Q: The target is a thioredoxin domain protein from Pirellulaceae, possibly one domain of it: MLAADSAAAKPNERGRTAANTTEDDSDPAEPATDSAATDSAATDKSADVKWFTDYKRALKKAKQLKRPLLIEFAATWCVPCRIMEKKVWTDDAVQNALKKDVVPLRIDMDAKHAPPLIEKFKVEFVPTILIINDEEEELIREGFVNAEDFLKMVRKSSKKSSETLP

The starting design is a 71-residue minibinder: QPSRREFNELMRELQRLNMEIRRENRDEDALREFLPSFDRVIDRAEDDEEWIRLLRRIIETMRRRLERLRR

The two are predicted to dock like this:
């Protein structure tokens, strides 16, 4: 009998790591390994950028990174915002720009903290996409933009931002 | 491309209608009824021609809803 025969019948147990690592695209890290390594793999699958929701924190981060602050004003009742979520914010080049070229902040127009920002930036409709420099000066503003025009908008803001830096 | 220009024009009209319905319905119920009914269809559209057809149907639905709110 060699126990090897019964051990060979269980090769699936040794291959189980493949079943655990790749297919759960929204897996929250509830196992014992909610550590940084698991978080890295999970954030790679959810590779979508995490938007700031607090203006002061986002502005502070923009100053630290020397990047413009991008603000999307949106609302849960906004049909074009939903389409933008599906067609623009999921685009790979847009995601890369959000991670590398700006600090992304999303403001829900109905949130408790939105009114001072709505008034400060004179937001009249949703979606409104606004890019400001770290001195809170408006560089560019648009309503709905598709992915290509969003990327053009970001590139234009980078040129304007370098013009305003001392 | 013509379809890309048409998509952008339809999205601007959609934004206008969305804001007009919001103005006519302060409780936002009309718009909130749209989003769940559209999510499945929005997820399904894949190419520009499908998106243009989808946008036209959404716009028509929103125009009818706006007309009802104004009565």
């Amino acid at each position: 009998m060699l126990a090897a025969d019964s051990a060979a019948a269980k090769p699936n147990e040794r291959g189980r790591t493949a079943a655990n690592t790749t297919e759960d695209d929204s897996d929250p890290a509830e196992p014992a390994t909610d550590s940084a390594a698991t978080d890295s793999a999970a954030t790679d699958k959810s590779a979508d950028v995490k938007w700031f929701t607090d203006y002061k924190r986002a502005l502070k981060k923009a100053k630290q990174l020397k990047r413009p602050l991008l603000i999307e004003f949106a609302a849960t009742w906004c049909v074009p915002c939903r389409i933008m979520e599906k067609k623009v914010w999921t685009d790979d080049a847009v995601q890369n720009a959000l991670k590398k070229d700006v600090v992304p902040l999303r403001i829900d127009m109905d949130a408790k903290h939105a009114p001072p920002l709505i008034e400060k930036f004179k937001v009249e409709f949703v979606p409104t996409i606004l890019i400001i420099n770290d001195e809170e000066e408006e560089l560019i503003r648009e309503g709905f933009v598709n992915a290509e025009d969003f990327l053009k908008m970001v590139r234009k803001s980078s040129k304007k931002s370098s013009e305003t830096l001392p | 491309q013509p379809s890309r220009r048409e998509f952008n024009e339809l999205m601007r009209e959609l934004q206008r209608l969305n804001m007009e319905i919001r103005r006519e319905n302060r409780d936002e119920d009309a718009l909130r009824e749209f989003l769940p009914s559209f999510d499945r269809v929005i997820d399904r559209a894949e190419d520009d021609e499908e998106w243009i057809r989808l946008l036209r149907r959404i716009i028509e639905t929103m125009r009818r809803r706006l007309e009802r709110l104004r009565r």

Where does it sit?

A: Its three helices cover a largely hydrophobic site formed by target Trp77, Val79, Pro80 and Ile83, beside loops carrying Phe125, Val126, Pro127 and Phe144. Target Arg82 and Lys86 add positive charge. All structures and binding effects here come from computation rather than measurement.

Q: Each step mutates the parent, the best binder so far. What does Leu14Glu + Asp39Glu do?

A: Predicted binding is far weaker. In the parent, Leu14 rests on target Val79 and Pro80, and Asp39 pairs with target Arg82. The variant cannot be placed reliably. Burying a charge at position 14 is a plausible cause, though the mutations are not separated.

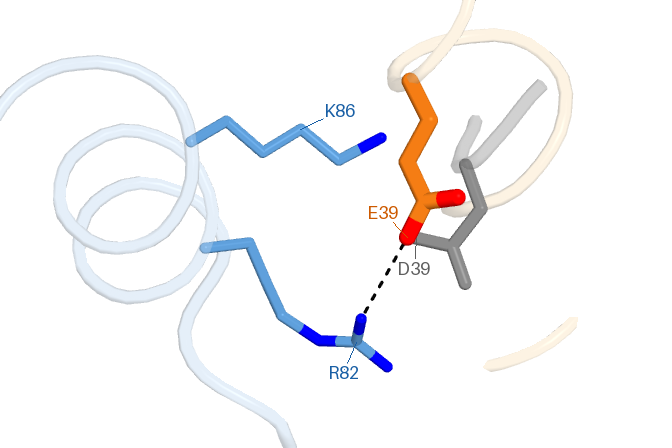
Asp39Glu is shown near target Arg82 and Lys86, with the old side chain gray, the new one orange and target residues blue. These views use one predicted model apiece and draw its polar contacts as dashes; the text follows the consensus of the predictions, so the two can differ.

Q: And Leu31Thr, in helix 2?

A: Predicted affinity decreases sharply. Leucine lies against target Trp77, whereas threonine makes no lasting contact, and binder Glu28 also leaves that ring. The smaller, more polar side chain probably covers the tryptophan poorly.

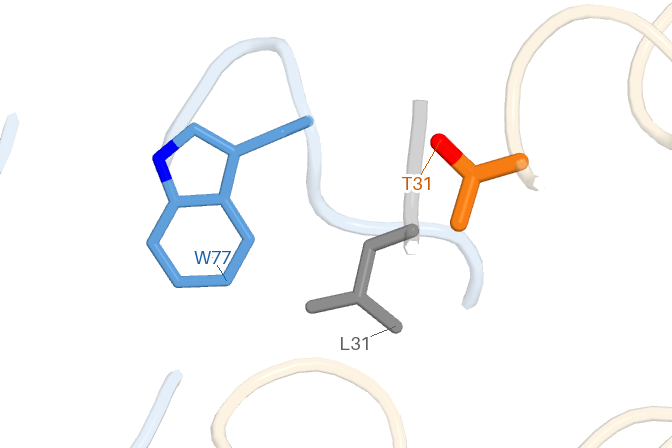
Leu31Thr is shown beside target Trp77.

Q: What about Leu55Met, in helix 3?

A: It underperforms badly in silico. Methionine meets target Ile83, which leucine only grazes, but binder Met11, Asn18 and Trp51 lose contact with target Pro80, Cys78 and Lys87, respectively. Other contacts form, so the large drop is not clearly explained.

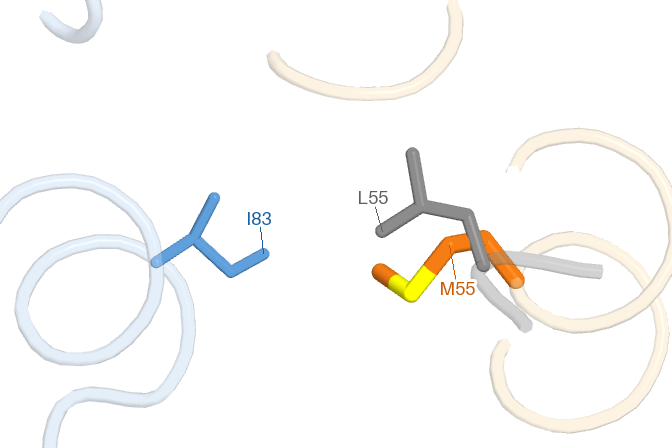
Leu55Met is shown beside target Ile83.

Q: How does Gln15Ile + Met19Ile fare in helix 1?

A: It is predicted to bind much worse. Ile15 touches target Pro80 and Pro127 but cannot make glutamine's hydrogen bond to the target Phe144 backbone. Ile19 keeps target Phe125 and loses Trp77. Either mutation could be responsible.

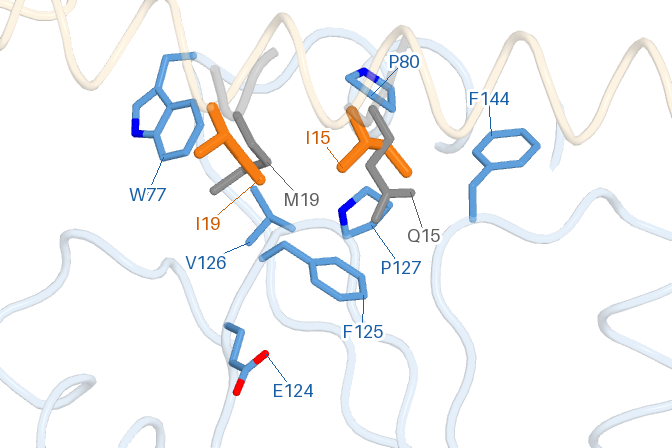
Gln15Ile + Met19Ile is shown with target residues including Trp77, Phe125, Pro127 and Phe144.

Q: What happens with Phe38Ser, in helix 2?

A: It is expected to reduce affinity greatly. Neither side chain contacts the target consistently, although binder Met62 loses target Val79. The ring may support the binder's own helical packing.

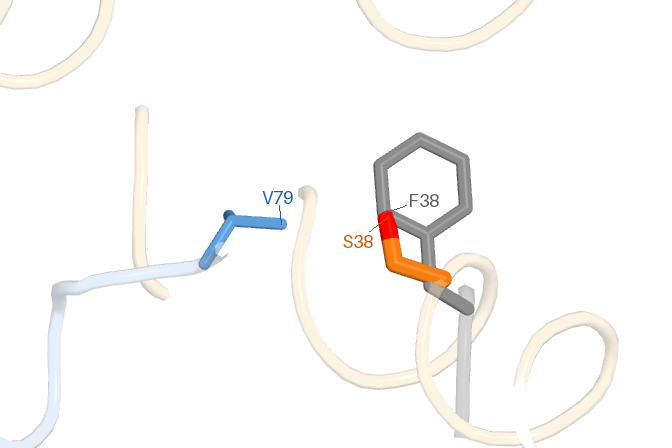
Phe38Ser is shown with target Val79.

Q: And Met11Lys + Met19Arg?

A: Predicted binding is much weaker, with no dependable placement. The parent's Met11 nestles among target Pro80, Ile83 and Phe144, while Met19 touches target Trp77 and Phe125. Charges probably suit these nonpolar surroundings poorly, but neither mutation is isolated.

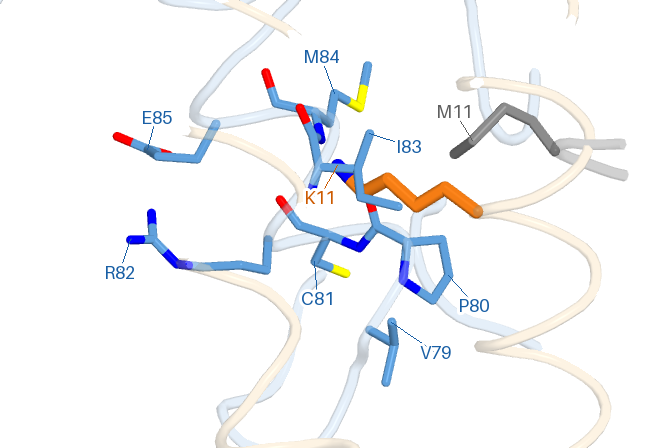
Met11Lys is overlaid on the parent's pose, near target Pro80 and Ile83.

Q: What does Gln15Glu + Glu28Arg do?

A: Predicted affinity decreases. Glu15 retains the hydrogen bond to target Phe144 but trades Phe125, Val126 and Pro127 for packing against Pro80 and Phe144. Arg28 still touches target Trp77 and removes a like-charge pairing with target Asp110, yet that apparent relief brings no net gain.

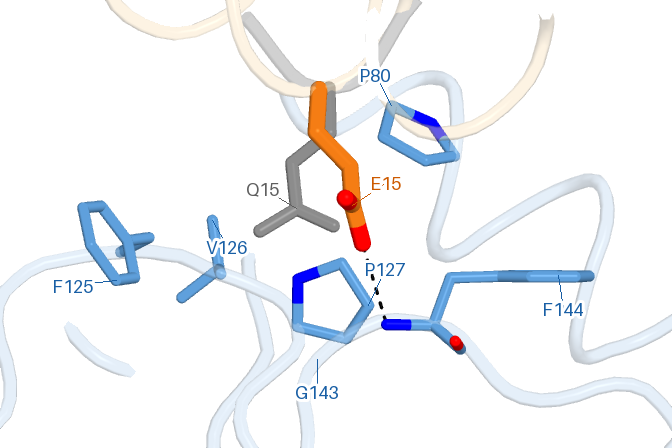
Gln15Glu is shown with target Pro80, Phe125, Pro127 and Phe144.

Q: How about Arg22Phe, in helix 1?

A: It underperforms in silico. Both side chains lie against target Trp77, so the ring adds no new partner. Meanwhile binder Gln15, Asn18 and Ile42 lose target Val126, Cys78 and Lys86, respectively, suggesting a disturbed fit.

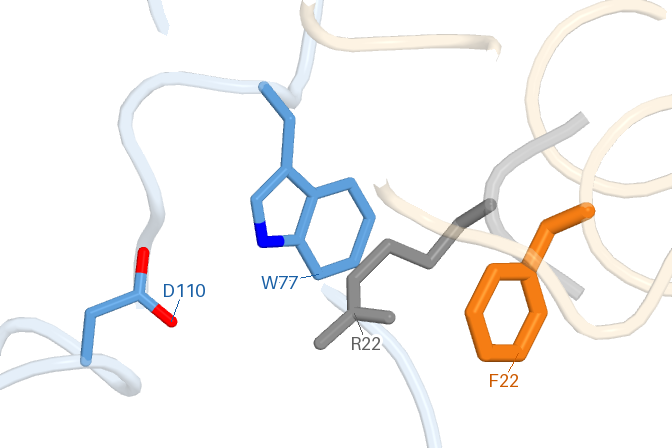
Arg22Phe is shown with target Trp77 and Asp110.

Q: And Arg32Ala + Leu35Arg, in helix 2?

A: The pair is predicted to bind far worse. Arg32 only skims the target, but Leu35 contacts target Trp77, Val79 and Arg82. Neither replacement holds a contact. A long, positive side chain may fit poorly near target Arg82, though alanine's share is unknown.

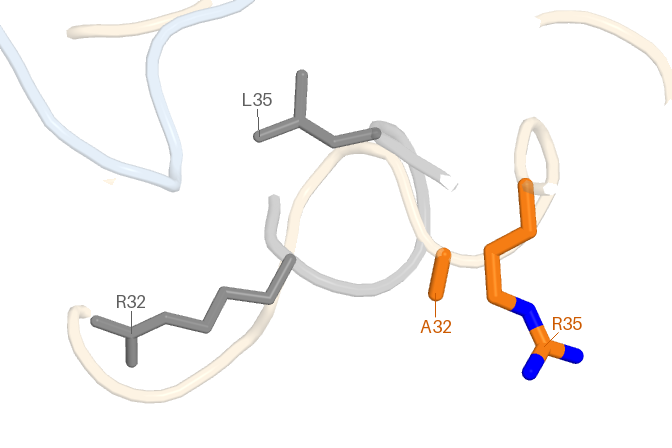
Arg32Ala + Leu35Arg is shown with the parent overlaid on the new pose and no target residue near enough to draw.

Q: What comes of Asp43Glu?

A: Predicted binding is weaker. Aspartate forms a salt bridge from helix 2 to target Lys86, which glutamate hardly touches. The charge is unchanged, so the extra length probably spoils the geometry.

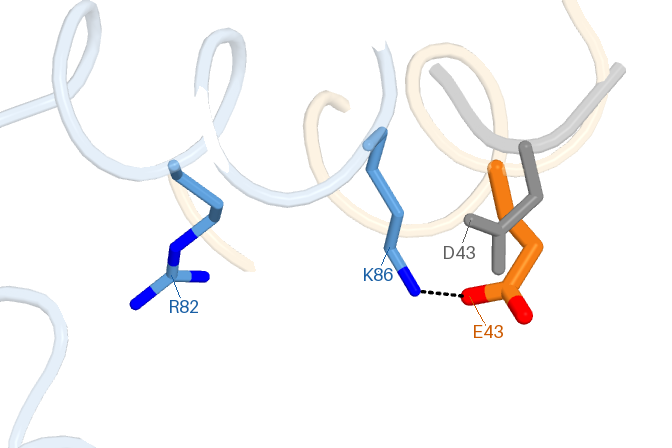
Asp43Glu is shown with target Arg82 and Lys86.

Q: What about Leu14Trp + Trp51Tyr?

A: Predicted affinity decreases steeply, and no reliable complex emerges. Tryptophan may be too large for leucine's place against target Val79 and Pro80. Tyrosine may also fail to replace Trp51's packing against target Ile83 and Lys87.

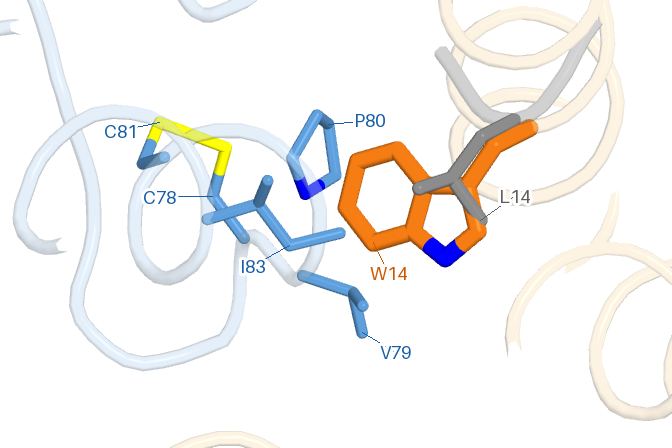
Leu14Trp is overlaid on the parent's pose, near target Val79, Pro80 and Ile83.

Q: And Leu14Ala alone?

A: It is predicted to bind much worse. Alanine loses target Val79 and scarcely reaches Pro80, while binder Met62 also leaves Val79. Together with the glutamate and tryptophan variants, this suggests that position 14 needs a medium-sized hydrophobic side chain.

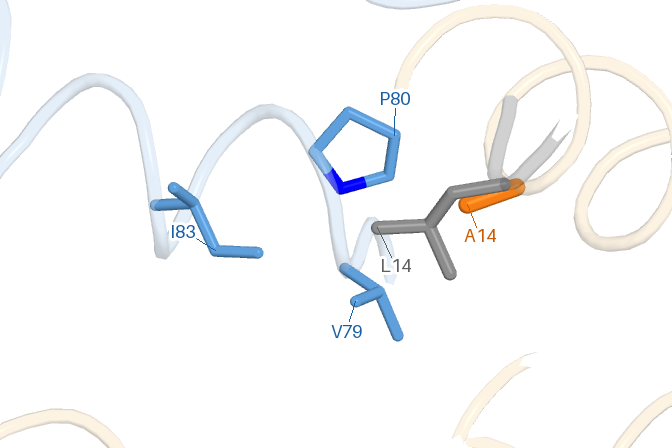
Leu14Ala is shown with target Val79, Pro80 and Ile83.

Q: What does Met19Asn do?

A: Predicted binding is stronger, and this becomes the parent. Asparagine gives up target Trp77, keeps Phe125 and adds a hydrogen bond to the Val126 backbone. Its short amide plausibly suits that loop edge. Binder Phe38 and Ile42 also gain target Val79 and Ile83, respectively, while binder Met62 loses Val79.

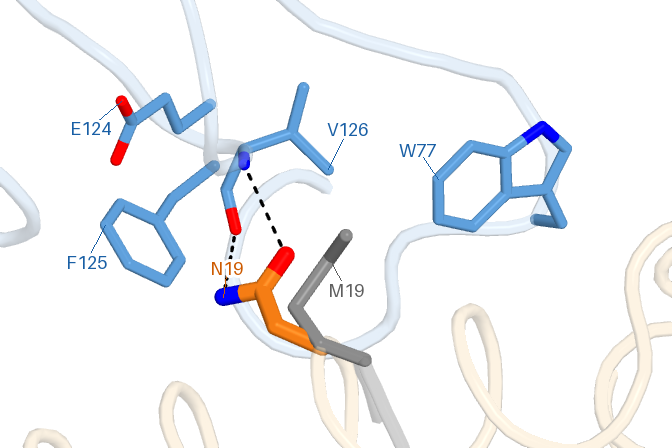
Met19Asn is shown with target Trp77, Glu124, Phe125 and Val126.

Q: On that parent, how does Leu31Phe + Met62Phe fare?

A: It outperforms the parent in silico, and both mutations carry forward. Phe31 maintains contact with target Trp77, and Phe62 restores contact with target Val79. Binder Asn18 gains a hydrogen bond to the target Trp77 backbone, while binder Arg32 loses one to target Thr76. The rings may fill the interface better, but neither can be credited alone.

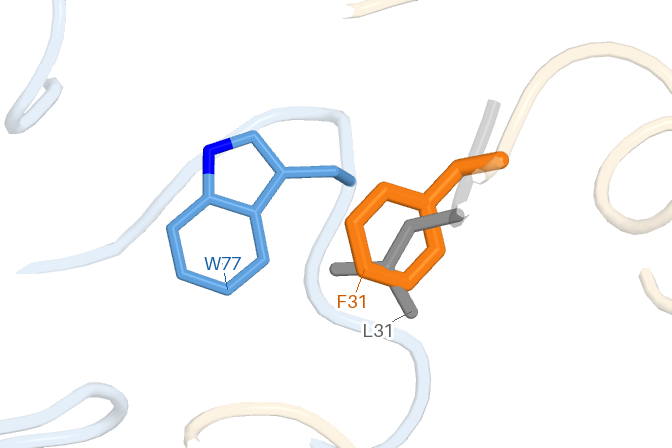
Leu31Phe is shown beside target Trp77, with the parent overlaid on the new pose.

Q: And Gln15Glu + Leu35Gly?

A: Predicted affinity increases, making this the parent. Glu15 keeps target Pro127 and the Phe144 hydrogen bond but loses Phe125 and Val126. Gly35 only brushes target Trp77, where leucine packs, and binder Pro36 now meets target Arg82. Removing the side chain may let helix 2 settle differently. Gln15Glu also appears in an underperforming pair, so its own contribution is uncertain.

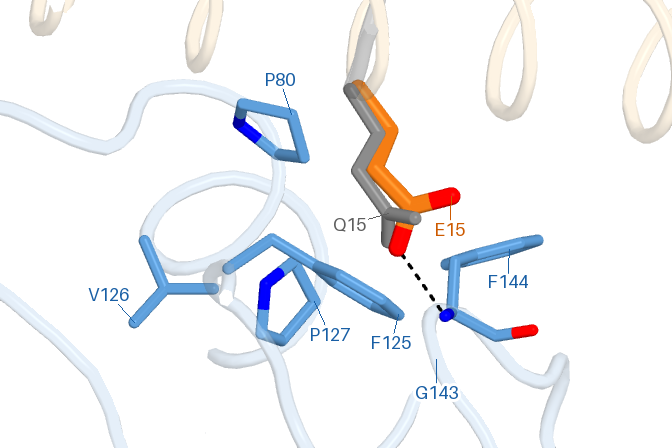
Gln15Glu is shown with target Phe125, Val126, Pro127 and Phe144.

Q: What happens with Pro36Arg?

A: It is expected to reduce affinity, so the parent stays. Arginine contacts target Trp77 in place of proline's partner, Arg82. Binder Asn18 loses its hydrogen bond to target Trp77 and its packing there and at Cys78, which may outweigh contacts gained around target Phe144.

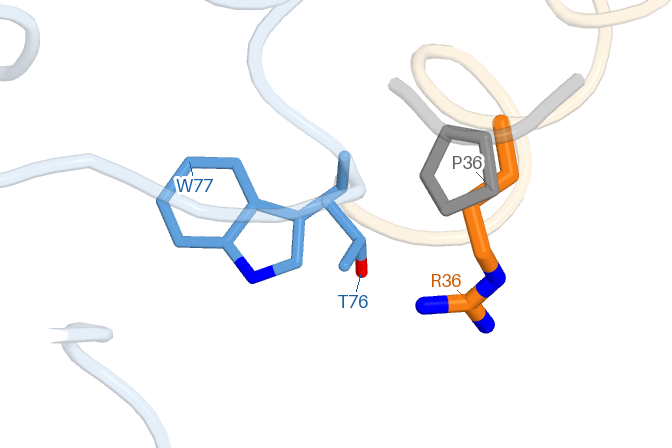
Pro36Arg is shown with target Thr76 and Trp77, with the parent overlaid on the new pose.

Q: Which design is best overall?

A: The one carrying Gln15Glu + Met19Asn + Leu31Phe + Leu35Gly + Met62Phe is predicted to bind far better than the start, with a confidently modelled interface: QPSRREFNELMRELERLNNEIRRENRDEDAFREFGPSFDRVIDRAEDDEEWIRLLRRIIETFRRRLERLRR

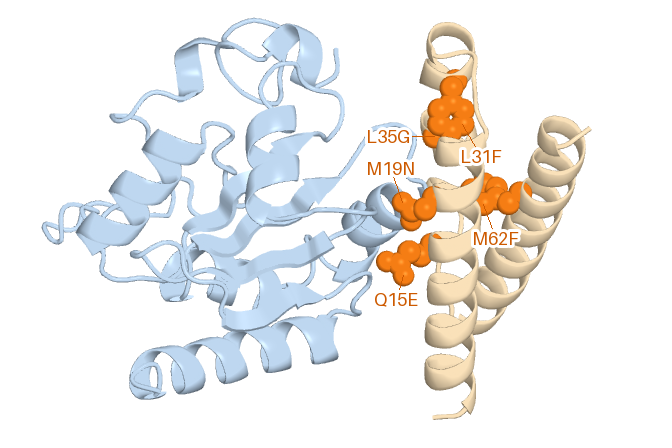
The final complex shows the target in pale blue, the binder in pale orange and the mutated side chains as orange spheres.

Q: What does this target want from a binder?

A: The predictions favor a closely fitted hydrophobic center. Binder Met11 and Leu14 cover target Pro80, a large nonpolar residue at 31 meets target Trp77, and Phe38 and Phe62 adjoin target Val79. Binder Trp51 covers target Ile83.

Around that center, they favor polar side chains that reach the target's backbone: binder Gln15 or Glu15 to Phe144, Asn18 to Trp77 and Val79, and Asn19 to Val126. Binder Asp39 pairs with target Arg82, and Asp43 is preferred to glutamate near target Lys86. Position 35 accommodates glycine, at least alongside Glu15.

They disfavor shrinking binder positions 14, 31 or 38, as well as Leu55Met, Arg22Phe and Pro36Arg. Paired mutations also argue, less directly, against charge at 11 or 14, extra bulk at 14, isoleucine at 15 and arginine at 35.